# Tuning a nanobody against a Paraglaciecola toxin

The target is a toxin from Paraglaciecola, possibly a single domain of it.

Target sequence: MNVKLSKLAKEDLIDIWLYGENNLGAMSADRYLDSLDVFLRYLIHFPEKFPLRQEFQPSVRLAPFKSHLVVYIHTEKYIQIVRVLHQSMDMPNQI

Starting nanobody, numbered sequentially: EVQLVESGGGVVQPGGSLRLSCVASRIDLSETRNAWYRQTPGNQRDWLATILAIGFGLYADSVKGRFTVSRDNAKNTVYLQMNSLRPEDTALYYCRDNSYEYWGQGTLVTVSS

Backbone model:
């Protein structure tokens, strides 16, 4: 299974790390990012665990993880992590 | 005792390249998240790059496009490939295993103008 991490998803991860370090402390930020890293690996092994959400265009899968939502696509032989959004953010409406 | 050892530092001209290595004893760096930092005298350590357990690198804006983090699981080693070095990159470079909060002792990089 090939995995891709979009440019925006990489930026989301950096933002999560920086927010945690600045507001919660480096130890808490590290633990959170480590947990998220493990969860992304779980998705690679079980790419269809979370249902396809056809109300989005393009259709995506949404995997809840603590206070974030991992937005991803599973096509053919790869999984693409599209975004990692805080659950309090409005979901993207446009495609 | 767990120990992280950086190596590969040295003196290089602007525009040059260096590859730093971080080797761990008594912990397995494979499939963990590891990071590189640097420090100049009188300043806090600056985050540069992180390699995720899933294998992707994340980079600070100051080094994006010039530095590449990688891991060799067979050698229990994390690398930082530094290209297009600038005098501003002169610093003591540290690796860190974020899972266990261990730091290396640092390796000095000097970019002489």
């Amino acid at each position: 299974m090939n995995v891709k991490l979009s440019k925006l998803a990489k930026e989301d991860l950096i933002d999560i790390w920086l927010y945690g370090e600045n507001n919660l402390g480096a130890m808490s930020a590290d633990r959170y990012l480590d947990s998220l890293d493990v969860f992304l690996r779980y998705l690679i092994h079980f790419p269809e665990k979370f249902p396809l959400r056809q109300e989005f265009q393009p259709s995506v899968r949404l995997a809840p993880f603590k206070s974030h939502l991992v937005v991803y696509i599973h096509t053919e032989k790869y999984i693409q992590i599209v975004r990692v959004l805080h659950q309090s953010m409005d979901m993207p409406n446009q495609i | 005792e767990v120990q992280l050892v950086e190596s590969g530092g040295g003196v290089v001209q602007p525009g040059g390249s260096l590859r730093l290595s971080c080797v761990a004893s008594r912990i397995d760096l494979s499939e963990t998240r590891n990071a590189w930092y640097r420090q100049t005298p009188g300043n806090q350590r600056d985050w540069l790059a992180t390699i995720l357990a899933i294998g992707f690198g994340l980079y600070a804006d100051s080094v994006k496009g010039r530095f590449t983090v990688s891991r060799d699981n067979a050698k229990n080693t994390v690398y930082l490939q530094m290209n297009s070095l600038r005098p501003e990159d002169t610093a003591l470079y540290y690796c860190r295993d974020n899972s266990y909060e261990y730091w290396g002792q640092g390796t000095l990089v000097t970019v002489s103008s």

Every structure and outcome here reflects a computed view of the interface, not a laboratory measurement.

## Trial 1: F56->M and Y59->D

If you make F56->M and Y59->D in the nanobody's CDR2, predicted binding goes up. M56 keeps the phenylalanine's contacts with target V3 and L5 but lets go of K4, while position 59 still only grazes target I14. Binder framework residue W47 gains contact with target W17. Neither change can be credited alone, and both enter the baseline, the best design so far.

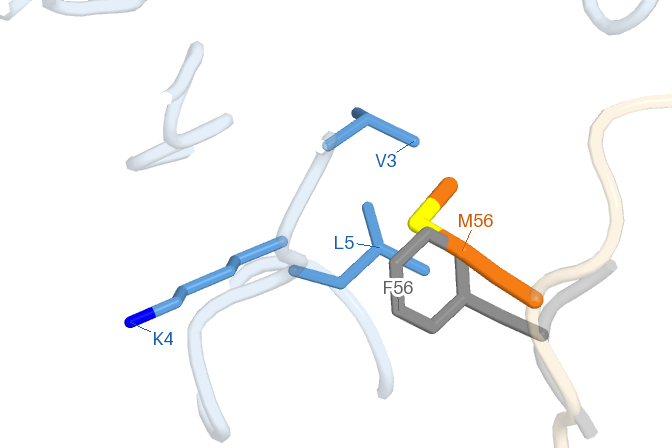
F56->M beside target V3, K4 and L5, with the old side chain gray, the new one orange and target residues blue. Dashes in these pictures mark polar contacts in a single prediction; the text goes by what most predictions agree on, which may be fewer bonds.

## Trial 2: A53->P

The interaction made by the A53->P variant is predicted to lose much of the baseline's strength. In CDR2, A53 makes a backbone hydrogen bond to target D37. Proline, which has no amide hydrogen, rests against D37 and bonds to target R41 instead. Binder R33 also loses its hydrogen bond to the backbone of target D30. These losses may outweigh a new salt bridge between binder D59 and target K10.

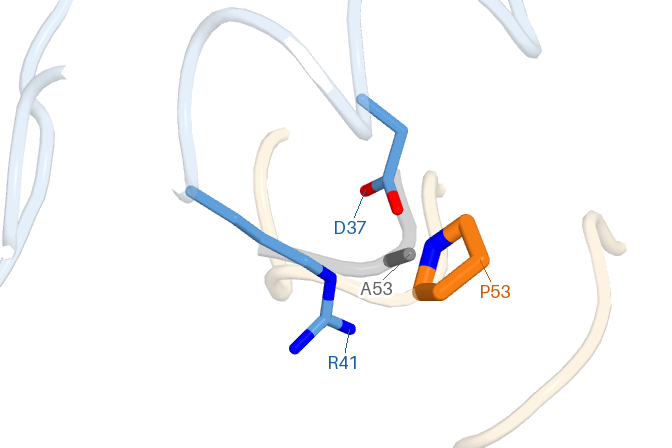
A53->P with target D37 and R41.

## Trial 3: L58->Y

Computed against the baseline, L58->Y is negative for binding. This CDR2 leucine lies against K10 and L13 on a target helix. Tyrosine keeps both and also reaches target I14, so the contacts do not explain the decline. Leucine stays.

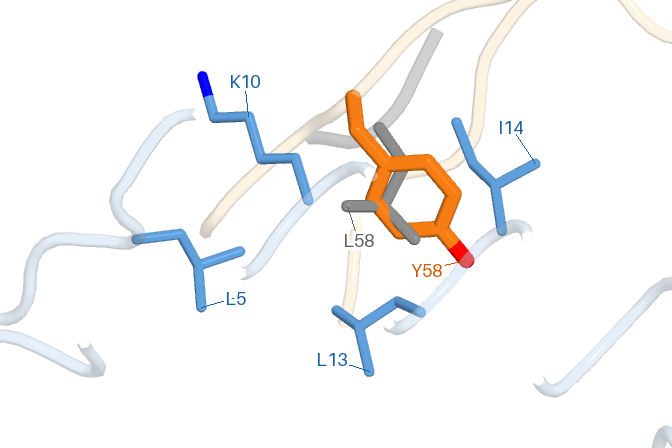
L58->Y near target L5, K10, L13 and I14.

## Trial 4: S99->F

As a variant of the baseline, S99->F is a stronger predicted binder. The CDR3 serine brushes target D34, and phenylalanine has no stable target contact. Its binder neighbor N98, however, now meets target D30 and hydrogen-bonds to D34, suggesting an indirect benefit through the loop's shape. F99 is carried forward.

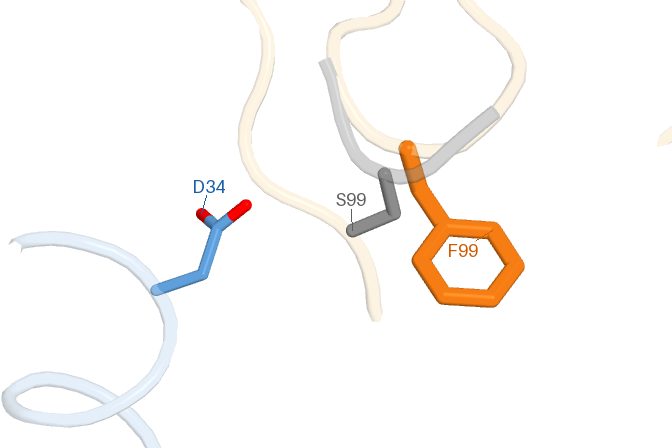
S99->F and target D34.

## Trial 5: L58->G, D59->L and N98->T

Should L58->G, D59->L and N98->T be made, recognition of the target is expected to deteriorate sharply. The nanobody docks differently. G58 gives up the leucine's hold on target K10, L13 and I14, and L59 only skims target A26. T98 trades target D30 and D34 for hydrogen bonds to D37 and R41. Removing a hydrophobic anchor may contribute, but the changes cannot be separated.

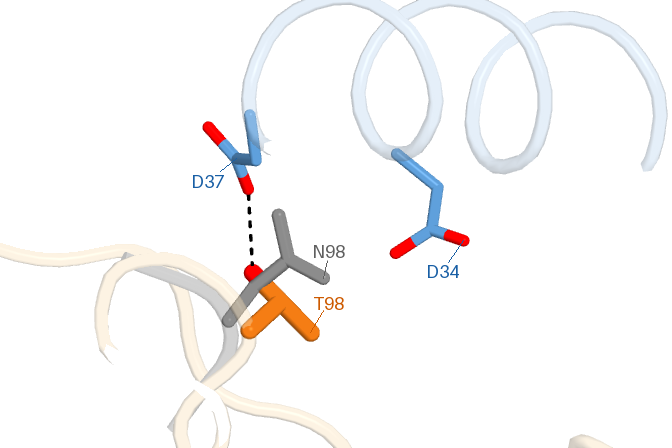
N98->T with target D34 and D37, the old binder laid onto the new pose.

## Trial 6: L52->R, I54->V and G57->L

If you make L52->R, I54->V and G57->L in CDR2, predicted binding drops steeply, and no reliable docking emerges. In the baseline, L52 lies against target L33 and D37, I54 against target L40 and R41, and G57 close to target K10. Adding a charge, shortening a hydrophobic side chain or filling the glycine's space could each disturb this fit.

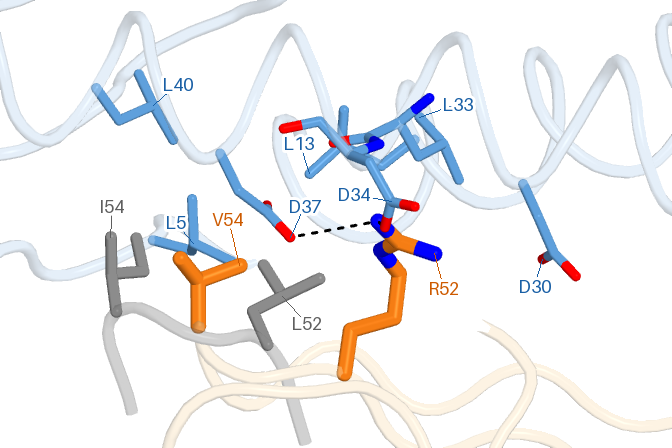
L52->R and I54->V among target L5, L13, D30, L33, D34, D37 and L40.

## Trial 7: A53->H, M56->L and D59->M

The interaction made by the A53->H, M56->L and D59->M variant is modelled as far weaker than the baseline's. Its placement is too uncertain to read new contacts. Histidine may crowd the spot where binder A53 bonds to target D37, though the change at 56, beside target V3 and L5, or the one at 59 could also matter.

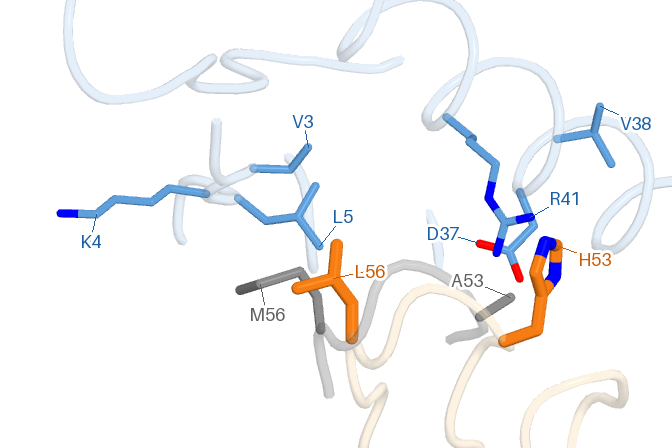
A53->H and M56->L with target V3, K4, L5, D37, V38 and R41.

## Trial 8: I54->T

Computed against the baseline, I54->T is unfavorable for binding. Threonine still hydrogen-bonds to target D37 and touches R41, but loses the isoleucine's contact with target L40. Binder N98 also disengages from target D30 and D34. A smaller, more polar side chain probably covers L40 less well, and isoleucine stays.

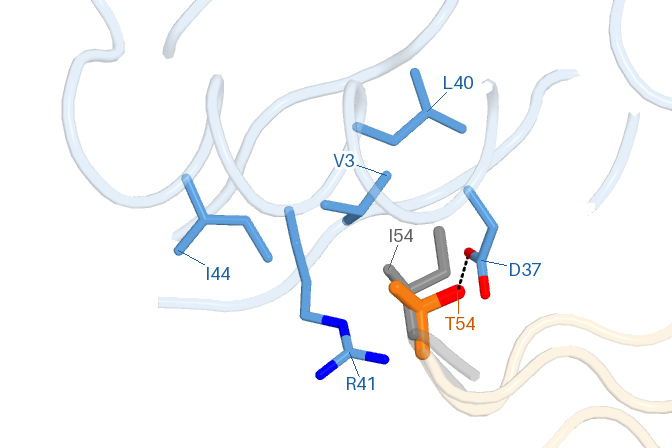
I54->T near target V3, D37, L40, R41 and I44.

## Trial 9: L52->Q, G57->L and L58->G

As a variant of the baseline, the design with L52->Q, G57->L and L58->G is a much weaker predicted binder. It finds no dependable position on the target. Two CDR2 leucines disappear, one from target L33 and D37, the other from target K10, L13 and I14. A new leucine at 57 apparently cannot replace that hydrophobic cover.

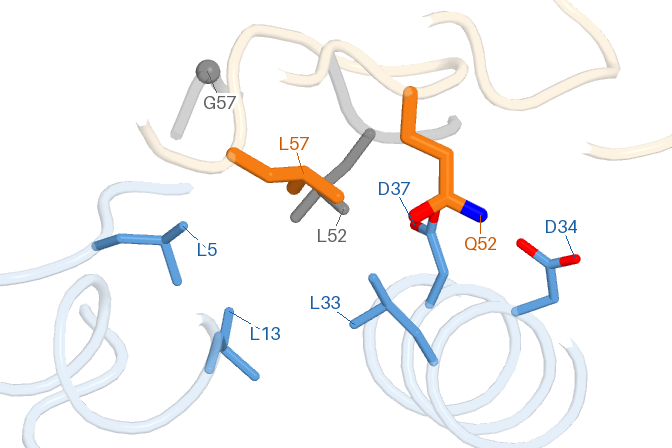
L52->Q and G57->L with target L5, L13, L33, D34 and D37, the variant laid onto the earlier design's pose.

## Trial 10: R33->W and L58->E

Should R33->W and L58->E be made, modelled recognition will deteriorate greatly, leaving the docking unresolved. R33, in CDR1, forms salt bridges with target D30 and D34, which neutral tryptophan cannot do. Glutamate at 58 puts a charge where leucine covered target L13 and I14. Either change could account for the loss.

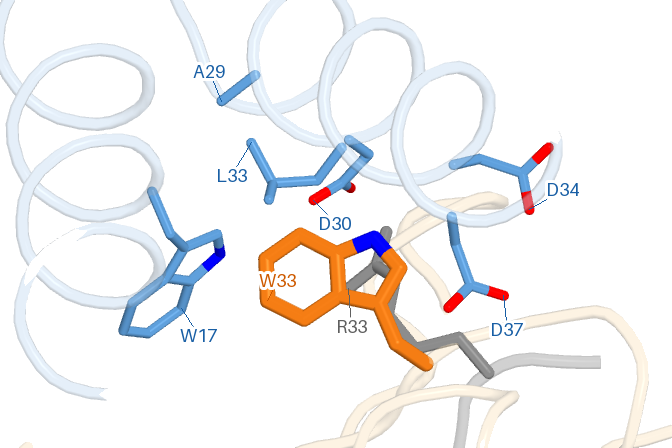
R33->W amid target W17, A29, D30, L33, D34 and D37.

## Trial 11: L52->Y and N98->S

If you make L52->Y and N98->S, predicted binding falls a long way. Y52 touches target L33 and D37, as leucine does, but the shorter S98 loses target D30 and D34. Binder R33 gives up target L33 and its bond to the D30 backbone, and binder W47 leaves target I14. Added contacts from binder I54 and M56 seem not to compensate.

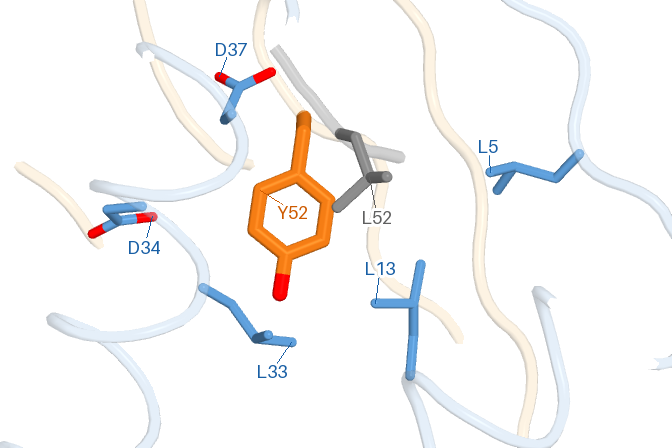
L52->Y beside target L5, L13, L33, D34 and D37.

## Trial 12: L52->H and D59->Y

The interaction made by the L52->H and D59->Y variant is predicted to fall far below the baseline's, with no trustworthy complex. Tyrosine at 59 is compatible with docking in the starting design. Suspicion therefore leans toward the polar histidine facing target L33, although it is not tested alone.

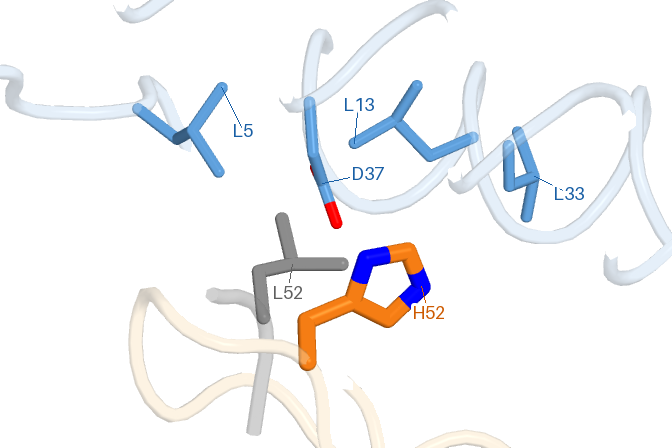
L52->H with target L5, L13, L33 and D37.

## Trial 13: R33->Y and G57->H

Computed against the baseline, R33->Y with G57->H is strongly negative for binding. No clear docking results. Tyrosine can donate a hydrogen bond but lacks the charge that pairs arginine with target D30 and D34. Histidine also adds bulk near target K10, so the cause remains ambiguous.

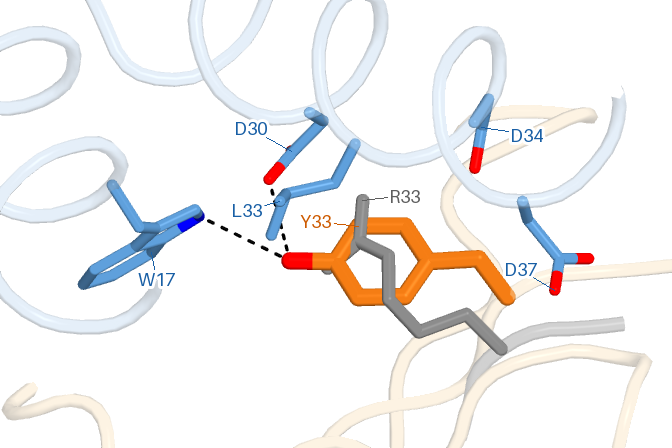
R33->Y near target W17, D30, L33, D34 and D37.

## Trial 14: L29->V and R96->K

As a variant of the baseline, the design with L29->V and R96->K is a stronger predicted binder. Position 29, in CDR1, has no lasting target contact before or after. In CDR3, K96 preserves the arginine's salt bridge to target D30. Binder E101 moves near that same aspartate, which should be repulsive, so the contacts leave the gain unexplained. Both changes join the baseline.

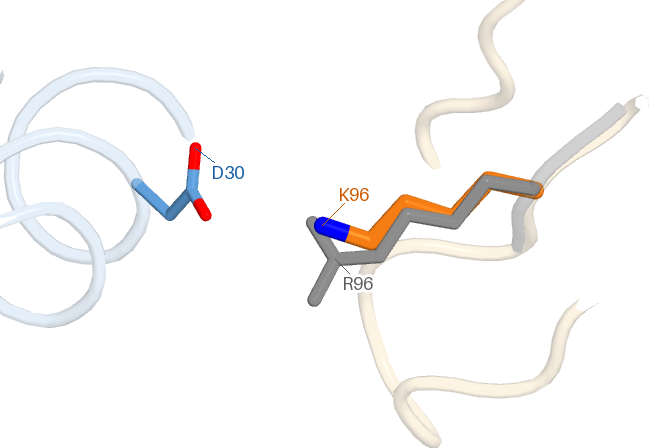
R96->K and target D30.

## Trial 15: A53->P, M56->L and F99->S

Should A53->P, M56->L and F99->S be made, recognition is expected to deteriorate. Proline again loses the backbone hydrogen bond to target D37 while bonding to R41. L56 holds target V3 and L5 but not K4, and S99 undoes the favorable change from trial 4. Binder W47 and L58 lose target I14 and K10, respectively. The salt bridge from binder D59 to target K10 reappears, apparently without offsetting these losses.

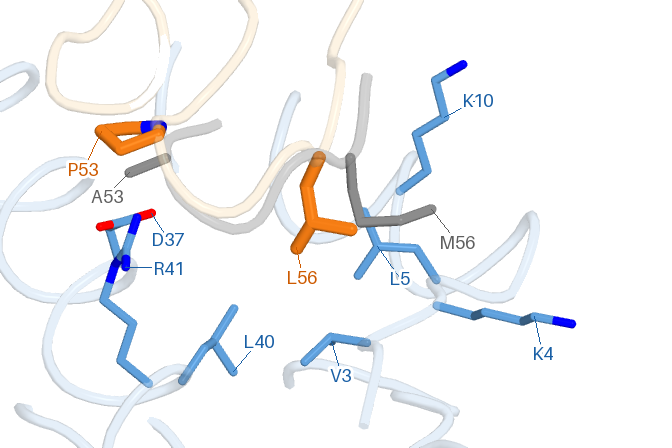
M56->L and A53->P with target V3, K4, L5, K10, D37, L40 and R41.

## Trial 16: S30->F, L52->F and D59->S

If you make S30->F, L52->F and D59->S, computed binding goes down heavily, and the nanobody's position becomes uncertain. In the baseline, CDR1's S30 only brushes target R41 and D59 only brushes target I14, while L52 sits against target L33 and D37. Either new ring might fit poorly here, but there are no reliable contacts to tell.

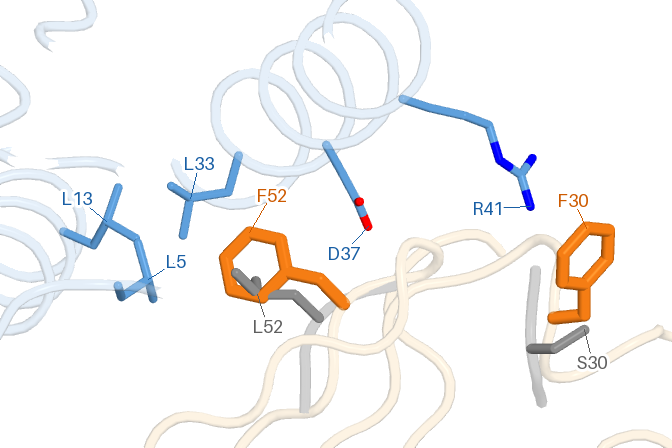
L52->F and S30->F with target L5, L13, L33, D37 and R41.

## Trial 17: S30->T, R33->N and L58->F

The interaction made by the S30->T, R33->N and L58->F variant is predicted to be much weaker than the baseline's, with no settled docking. Short, neutral asparagine cannot reproduce the salt bridges to target D30 and D34. Phenylalanine at 58 may also cost something, as tyrosine does in trial 3. The role of T30, near target R41, is unknown.

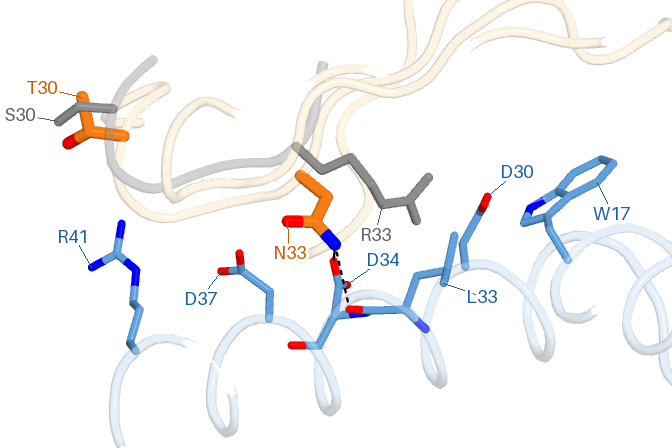
R33->N and S30->T among target W17, D30, L33, D34, D37 and R41.

## Trial 18: R33->N, A53->K and M56->D

Computed against the baseline, the combination of R33->N, A53->K and M56->D is very unfavorable for binding. No convincing complex forms. Besides removing the arginine's salt bridges, it places lysine near positively charged target R41 and aspartate where methionine met hydrophobic target V3 and L5. Each is a plausible liability.

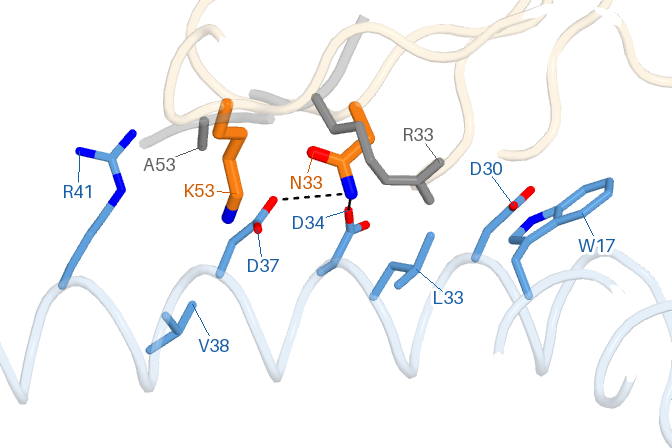
R33->N and A53->K with target W17, D30, L33, D34, D37, V38 and R41.

## Trial 19: L52->W, A53->P and M56->F

As a variant of the baseline, the design with L52->W, A53->P and M56->F is a stronger predicted binder. The nanobody shifts on the target. W52 keeps target L33 and D37, extends to W17, D30 and D34, and hydrogen-bonds to D34, as an indole NH can. F56 leaves target V3 and K4 to cover L5, K10, L13, I14 and L33. P53 rests against target D37 and R41 without the alanine's backbone bonds.

Binder L58 gains target W17 and F99 gains target D34, while binder R33 and W47 give up some contacts. The shifted fit may explain why proline is tolerated here, though no change is isolated. All three are kept.

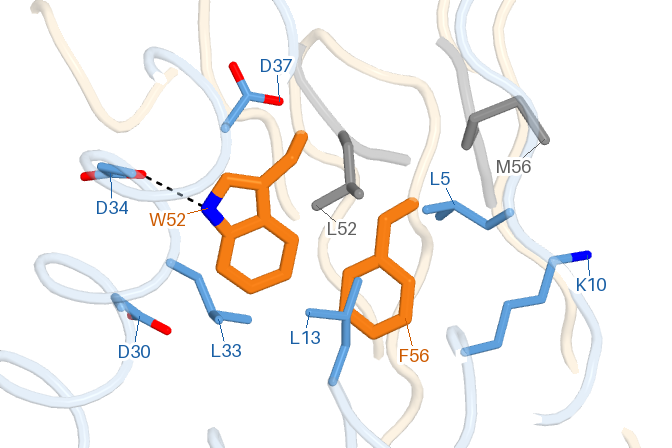
L52->W and M56->F among target L5, K10, L13, D30, L33, D34 and D37.

## What this target wants from a binder

The trial 19 design is the best overall, with a confidently modelled interface and predicted binding far above the start. It carries L29->V, L52->W, A53->P, Y59->D, R96->K and S99->F, with position 56 back at phenylalanine.

Final sequence: EVQLVESGGGVVQPGGSLRLSCVASRIDVSETRNAWYRQTPGNQRDWLATIWPIGFGLDADSVKGRFTVSRDNAKNTVYLQMNSLRPEDTALYYCKDNFYEYWGQGTLVTVSS

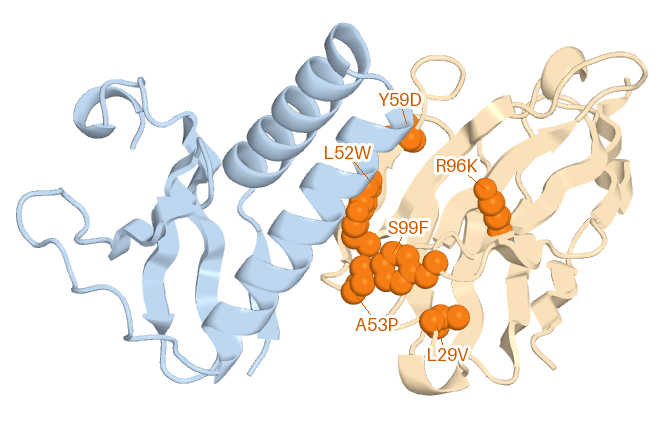
The whole final complex, with the target pale blue, the binder pale orange and side chains that differ from the start as orange spheres.

The predictions favor a hydrophobic CDR2 laid across the target's helices and the strand residue L5. Binder I54 covers target L40 and bonds through its backbone to D37. Binder F56 covers target L5, L13, I14 and L33, while binder L58 and W47 meet target W17. At binder position 52, tryptophan is favored together with P53 and F56, combining a broad nonpolar face with a hydrogen bond to target D34.

They also favor complementary charges: binder R33 against target D30 and D34, and binder E31 against target R41. Every variant replacing R33 fares far worse, although each carries other changes too. In CDR3, the models favor F99, which ends up against target D34, and accept lysine at 96.

The single changes argue against threonine at binder position 54, tyrosine at 58, and proline at 53 on its own. With less certainty, the combined changes argue against glycine or a negative charge at 58, a negative charge at 56, bulk at 57, and arginine, glutamine or histidine at 52. Aromatic character alone seems insufficient at 52, since the tyrosine and phenylalanine variants also fare poorly in the predictions.